The target is a response regulator from Burkholderiaceae, possibly just one domain of the full protein.

Target sequence: MDKRSHDMRTERCEIWNSRTAALAGPRRVLIVHSESSVGESFALLLAMRGFEAVQVGDARRALQMAARWRPQVLFVDTLIGDTRDHALARQLREALAQDGSEVDAALLVALAADARRDPRDVLYEAGYDGFCRRPCPVWWIYDVLKCFYTP

Starting binder, a 63-residue minibinder: MKQKKLAKQAVYAYRYFKNMLDSGEIKDEEGRQWAKLFVEELEEVLKEYAKENNNDEYLFLMQ

Predicted starting complex, target first:
Amino acid sequence: MDKRSHDMRTERCEIWNSRTAALAGPRRVLIVHSESSVGESFALLLAMRGFEAVQVGDARRALQMAARWRPQVLFVDTLIGDTRDHALARQLREALAQDGSEVDAALLVALAADARRDPRDVLYEAGYDGFCRRPCPVWWIYDVLKCFYTP
Amino acid sequence: MKQKKLAKQAVYAYRYFKNMLDSGEIKDEEGRQWAKLFVEELEEVLKEYAKENNNDEYLFLMQ
């Protein structure tokens, strides 16, 4: 067996900061994706699985949803916003942290380009908890949510 | 009911992506791969809905 089998997980999809939901409540998932057909289809599939899922198409709406709707898991297309420094990830963290009563941080997952455009280390330093290279397998999205919401 | 409304929306989404794939209208490879993933998952979810609800109405609508 090739001892490099872990490279496949780091190249395509990885969560390096696993988190779990706080106590029971709405399972709110925000999908930030510029292509509405893609983002709305993810939201539909998640809704059929019992999540409250909403798609937004730009950074401004994503920040409004983070501050007001308070999603617990965010899947963010890295093409949204300023793609060079991934500032949207830090802005989302700040918006999500504004309510000082919440102890647990939300899970922030990049829907990333290939490794040349979105290197793993850059995504890590930008504040994402993990990533999946686009197009993301739907089963992985389900698995991330299952791990987060099923303590 | 909410699940019935979502199943109806799933049928329309399935037809949309299926038609786009069959027609060749999707120009980029990433878009085609998203559509393939959605077609497969929507079909699976609708089959599960039909089984759990003893209602195969939406399976016929996928055609």

The site runs along a target helix bearing S37, V38, S41, F42, L44, L45, A47, M48 and R49. Beside it lie the loop from R134 to P137 and a helix carrying V138 and Y142, with H33 and E35 at the edge. The binder's first helix lies against the target's S37 to M48 stretch, while its second reaches both that stretch and the loop.

All structures here are computed, and each verdict rests on a predicted interface score, with no affinity measured. Each variant is compared with the parent sequence, meaning the best design up to that point.

## Variant 1: position 38

The first change is F to W at position 38, in the binder's second helix, where the phenyl ring rests against target V38, S41, F42 and L45. Predicted affinity decreases sharply, and the starting sequence remains the parent. The model cannot place this variant on the target with confidence. The larger indole probably does not fit a space enclosed so closely.

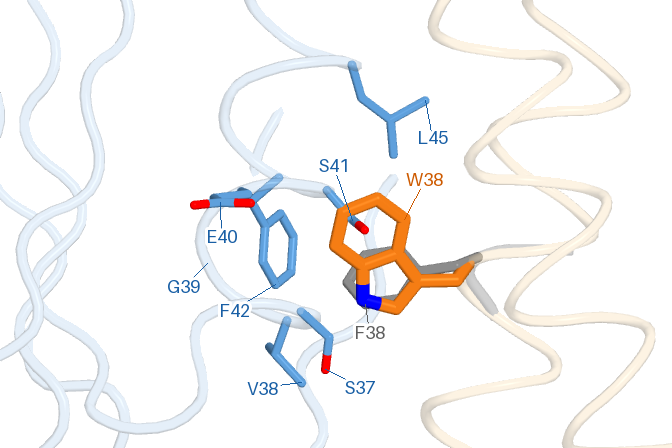
F to W at position 38, overlaid on the parent's pose near target V38, S41, F42 and L45, with the old side chain gray, the new one orange and target residues blue. Throughout, dashed lines are the polar contacts of just the one model drawn; some don't hold up in repeat predictions, and the text doesn't count them.

## Variant 2: position 37

On the same helix, the leucine touching target P135 is replaced: L to F at position 37. Predicted affinity increases greatly, and this becomes the parent sequence. The phenylalanine extends over target P135, C136 and P137. Aromatic rings pack well against proline, so broader coverage of this loop is the likely benefit. Elsewhere, binder V45 picks up target L45, while binder E41 loses its salt bridge to target R49.

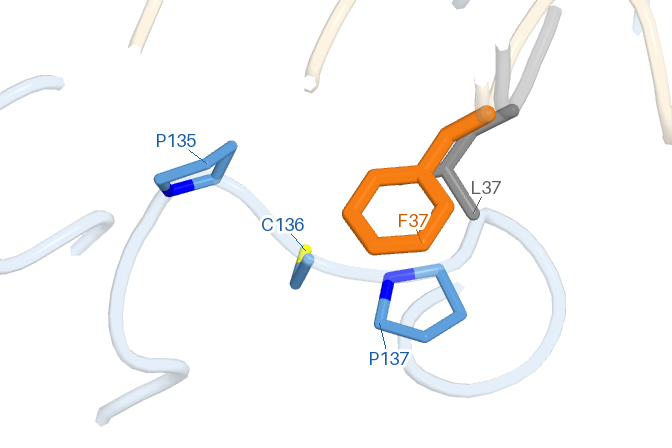
L to F at position 37, with target P135, C136 and P137.

## Variant 3: position 13

Next comes A to M at position 13, in the first helix, where the alanine only grazes target S41 and L44. The score is essentially unchanged, so the parent stays. Methionine reaches target S37, but binder F17 loses contact with target S41, and the gain and loss may simply cancel.

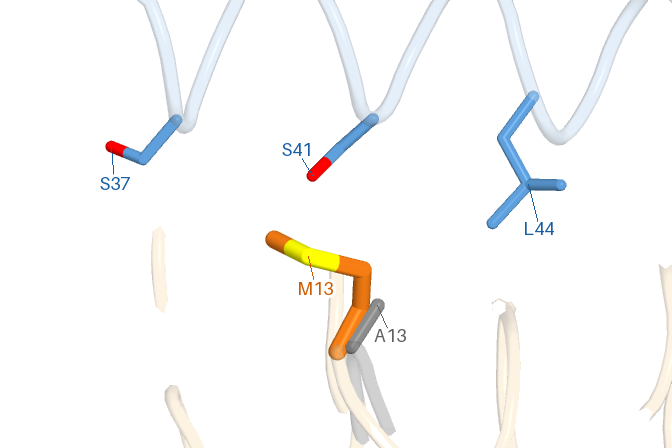
A to M at position 13, near target S37, S41 and L44.

## Variant 4: position 42

Binder L42, in the second helix, leans on target L45, and the change is L to G at position 42. This variant is far inferior by the score and is dropped. Glycine scarcely reaches L45, and binder Y16, F38 and V45 also lose contacts. Gains elsewhere, including salt bridges from binder E41 and E48 to target R49, do not compensate. Glycine probably both leaves a hydrophobic gap and loosens the helix.

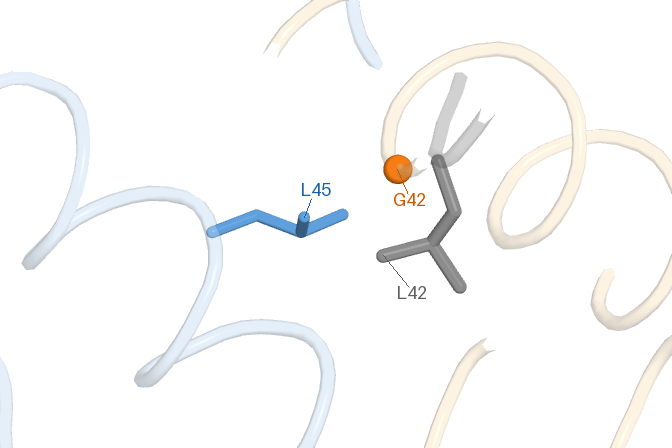
L to G at position 42, beside target L45.

## Variant 5: position 38

Here the change is F to T at position 38, where the parent's ring contacts target V38, S41, F42, L45 and now V138. Predicted affinity is lower, and phenylalanine is retained. Threonine only brushes target S41, and neighbouring contacts rearrange, with binder W34 losing target R134 and P135. Taken with the tryptophan result, this suggests a pocket that needs filling but has little spare room.

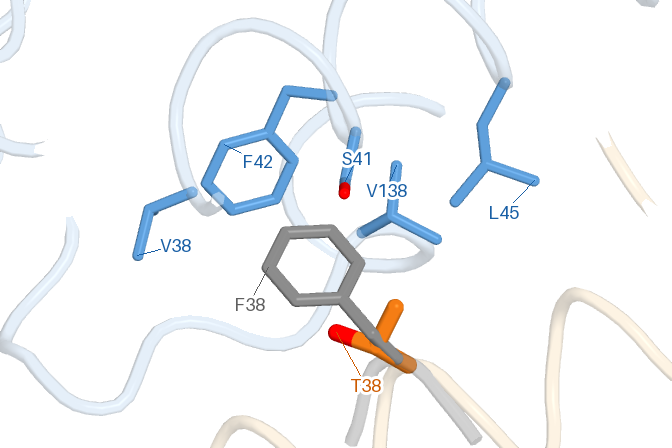
F to T at position 38, among target V38, S41, F42, L45 and V138.

## Variant 6: position 41

The binder's E41 lies against target L45, V138 and Y142 and hydrogen-bonds to Y142. Changing E to D at position 41 is predicted to destabilize the complex, so the parent stands. Aspartate still touches L45 and V138, but loses Y142 and bonds to the backbone of V138 instead. With the charge unchanged, the shorter reach is the likely problem.

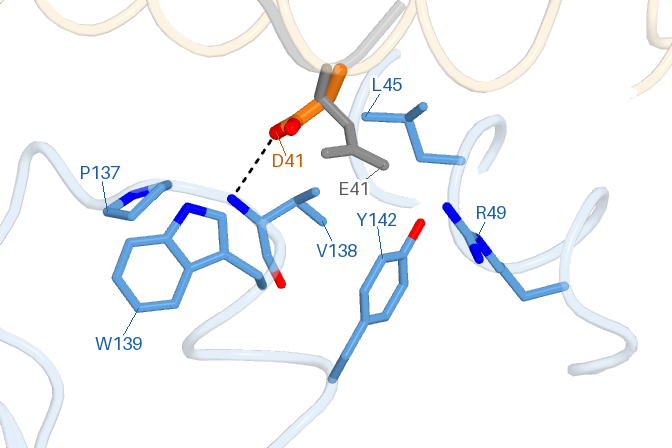
E to D at position 41, near target L45, V138 and Y142.

## Variant 7: position 31

Now the change is G to F at position 31, a second-helix glycine with no consistent target contact. Predicted affinity is higher, and the change is carried forward into a new parent sequence. The ring lies against target E35 and V38, and binder A10 gains a contact with target M48. The phenylalanine probably extends the buried surface, and replacing glycine may also steady the helix.

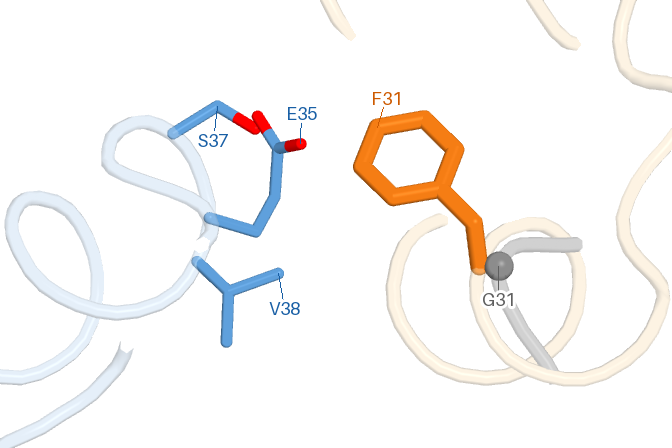
G to F at position 31, with target E35, S37 and V38.

## Variant 8: position 37

This variant changes F to Q at position 37, replacing the ring that covers target P135, C136 and P137. Predicted affinity decreases steeply, and the change is discarded. No reliable bound arrangement emerges. A flexible, polar amide is presumably a poor cover for a nonpolar patch that suits leucine moderately and phenylalanine better.

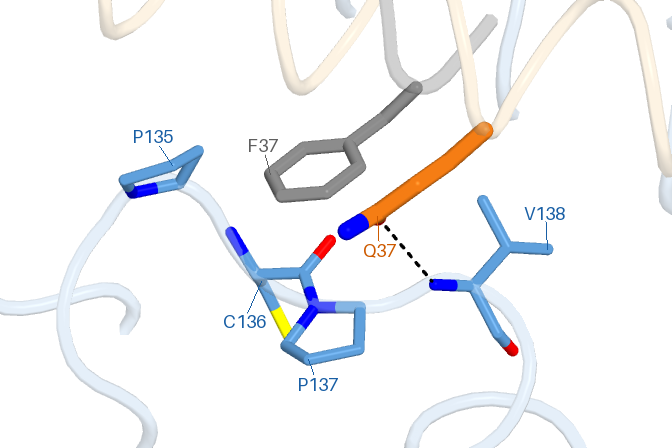
F to Q at position 37, beside target P135, C136 and P137.

## Variant 9: position 41

With E to Y at position 41, an aromatic side chain replaces the glutamate that contacts target L45, V138 and Y142. The change is predicted to destabilize the complex severely and is not kept. Tyrosine touches target L45, V138 and W139 and hydrogen-bonds to R49, which also pairs with binder E48. Like aspartate, however, it loses target Y142, suggesting that glutamate's fit to that residue matters more than these new contacts.

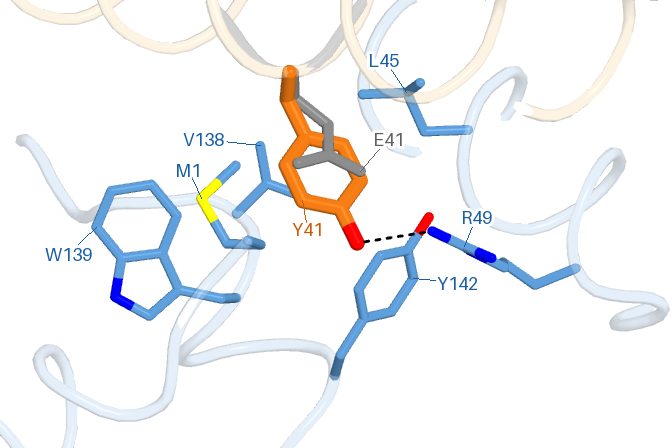
E to Y at position 41, among target L45, R49, V138, W139 and Y142.

## Variant 10: position 17

In the first helix, binder F17 rests on target S37 and S41, and the change is F to N at position 17. Predicted affinity is much lower, leaving the parent in place. The model finds no convincing docking for this variant. Although the serines are polar, they seem to suit a broad ring better than a small amide; the ring may also support the binder's own fold.

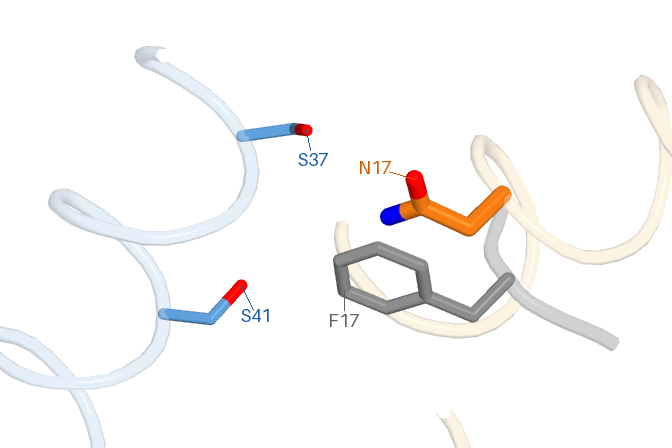
F to N at position 17, overlaid on the parent's pose beside target S37 and S41.

## Variant 11: position 42

The leucine against target L45 changes again, this time L to F at position 42. Predicted affinity holds roughly level, and leucine stays. Phenylalanine contacts target S41 and L44 as well as L45. Given the glycine result, the position seems to need hydrophobic bulk, of which leucine already supplies enough.

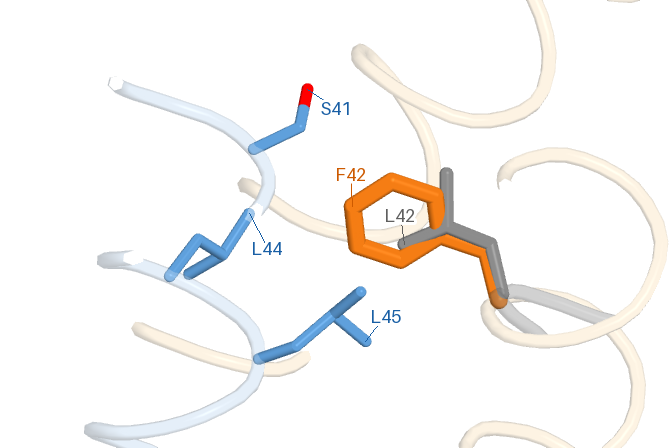
L to F at position 42, with target S41, L44 and L45.

## Variant 12: position 45

Further along the second helix, binder V45 touches target M48. Changing V to T at position 45 makes little difference to the score, and the parent is kept. Threonine contacts target L45 and M48, and binder E41 regains its salt bridge to target R49. The similar shape probably preserves the packing, with room for a hydroxyl.

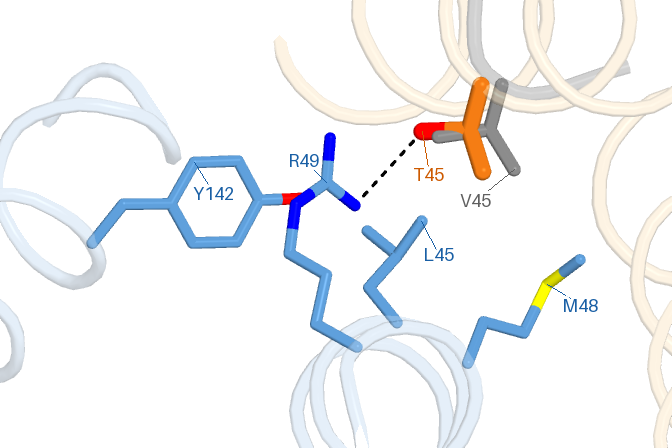
V to T at position 45, near target L45, M48 and R49.

## Variant 13: position 37

The change F to Y at position 37 adds a hydroxyl to the ring lying over target P135, C136 and P137. The variant scores about the same as the parent and is not adopted. Tyrosine covers the same residues, which supports the idea that the aromatic face is what this loop favors.

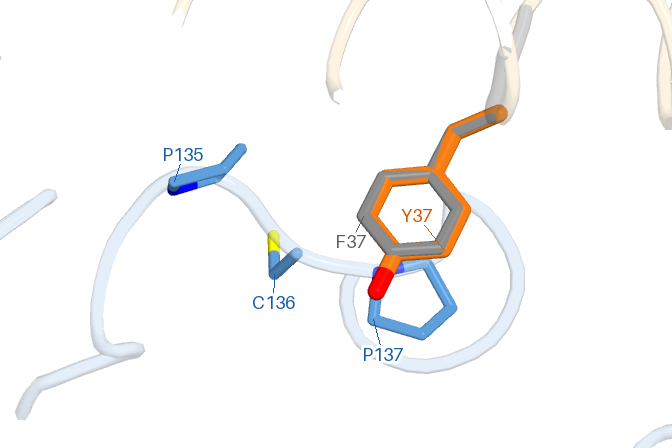
F to Y at position 37, against target P135, C136 and P137.

## Variant 14: position 3

Near the binder's N terminus, the change is Q to K at position 3, where glutamine makes only glancing contact with target M48. Predicted affinity hardly moves, so glutamine remains. Lysine has no persistent target contact, and the position is probably too peripheral for its charge to count.

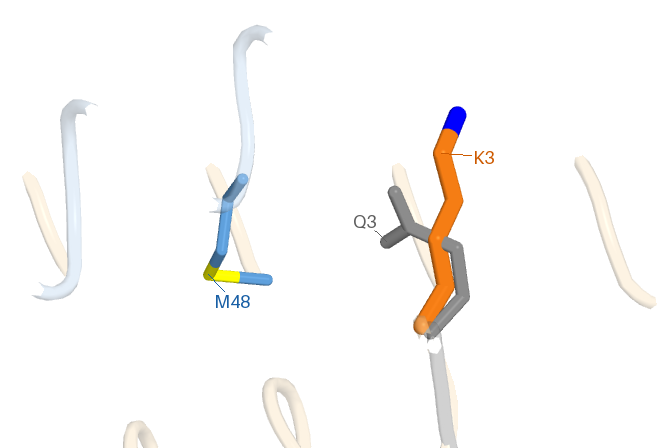
Q to K at position 3, near target M48.

## Variant 15: position 34

Binder W34, in the second helix, spans target V38 and F42 on the helix and R134, P135 and C136 on the loop. The change W to R at position 34 is far inferior by the score, and tryptophan stays. The model yields no trustworthy placement. Arginine probably cannot replace the indole's broad packing surface, and it would bring a positive charge close to target R134.

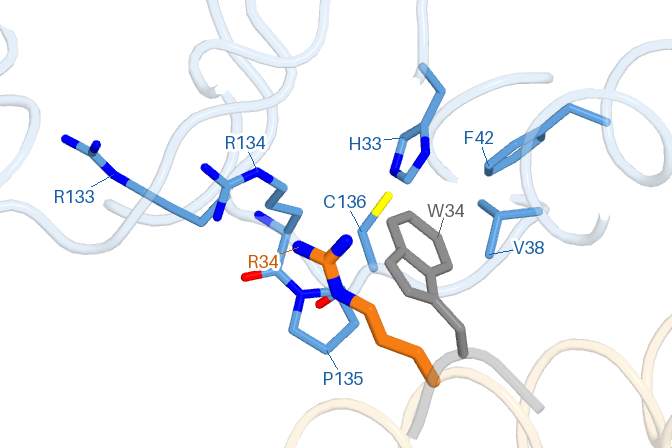
W to R at position 34, overlaid on the parent's pose among target V38, F42, R134, P135 and C136.

## Variant 16: position 33

The neighbouring binder glutamine touches target P135, and the change is Q to H at position 33. Predicted affinity is much as before, and the parent is unchanged. Histidine keeps the P135 contact, so either side chain seems adequate at this edge of the loop.

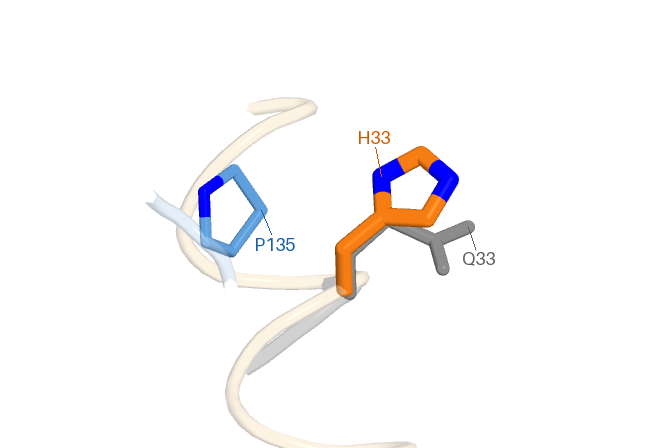
Q to H at position 33, beside target P135.

## Variant 17: position 30

Binder E30 contacts target R134 and P135 and forms a salt bridge with R134. With E to Y at position 30, predicted affinity decreases, so glutamate is retained. Tyrosine still lies against both residues and adds a hydrogen bond to target H33, but the salt bridge is gone. That lost charge pairing is the likely cost.

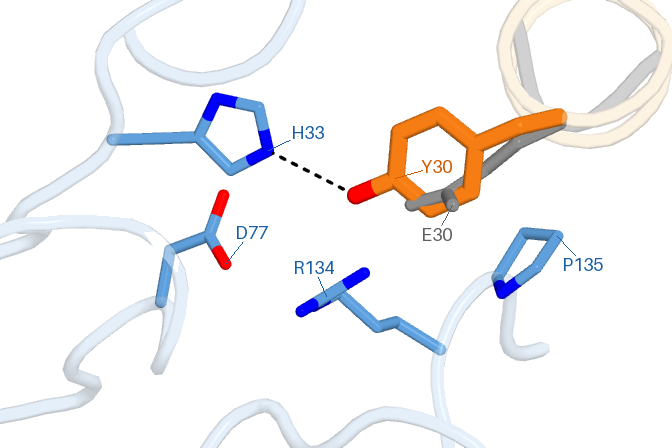
E to Y at position 30, with target H33, R134 and P135.

## Variant 18: position 45

The change V to S at position 45 shrinks the binder side chain that touches target M48. The result is neither superior nor inferior by the score, and valine stays. Serine keeps that contact, and binder E41 again pairs with target R49. As with threonine, a small polar residue appears acceptable here.

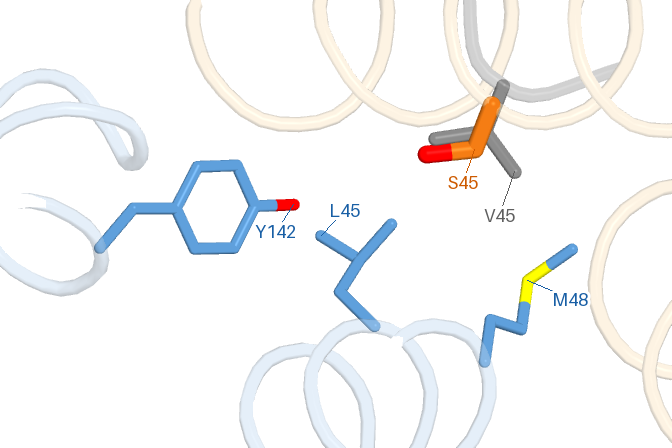
V to S at position 45, near target L45 and M48.

## Variant 19: position 30

Changing E to D at position 30 shortens the acid that pairs with target R134 and touches P135. Predicted affinity is effectively the same, and the parent is kept. Aspartate preserves both the salt bridge and the P135 contact. Alongside the tyrosine result, this suggests that charge matters more than length here.

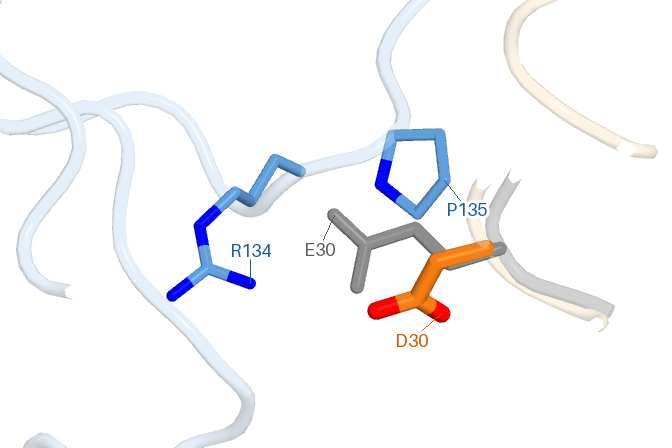
E to D at position 30, with target R134 and P135.

## What this target favors

The best design is variant 7, which carries L to F at position 37 and G to F at position 31. Its interface is confidently modelled, and its predicted affinity is far higher than that of the starting binder.

Final sequence: MKQKKLAKQAVYAYRYFKNMLDSGEIKDEEFRQWAKFFVEELEEVLKEYAKENNNDEYLFLMQ

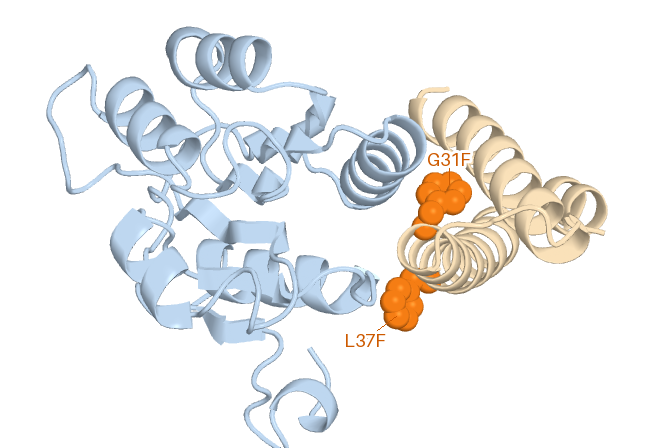
The final complex, with the target pale blue, the binder pale orange and the side chains that differ from the start as orange spheres.

The predictions favor an aromatic core on the binder's second helix: W34 bridging the target's helix and loop, F38 fitted among target V38, F42 and L45, and phenylalanine or tyrosine at position 37 over target P135 to P137. Binder F31 extends this core toward target E35 and V38, while binder F17 covers target S37 and S41. Binder position 42 needs a substantial hydrophobic side chain, either leucine or phenylalanine, against target L45.

Two binder acids complete the interface. Position 30 takes glutamate or aspartate opposite target R134, whereas position 41 prefers glutamate, which reaches target Y142. Binder positions 3, 13, 33 and 45 tolerate the changes tried without gaining from them.

The predictions argue against polar replacements for the rings at binder positions 17, 34, 37 and 38, an oversized ring at 38, glycine at 42, and trading either acid for tyrosine. A salt bridge to target R49 appears dispensable, and extra contacts are no guarantee of higher predicted affinity.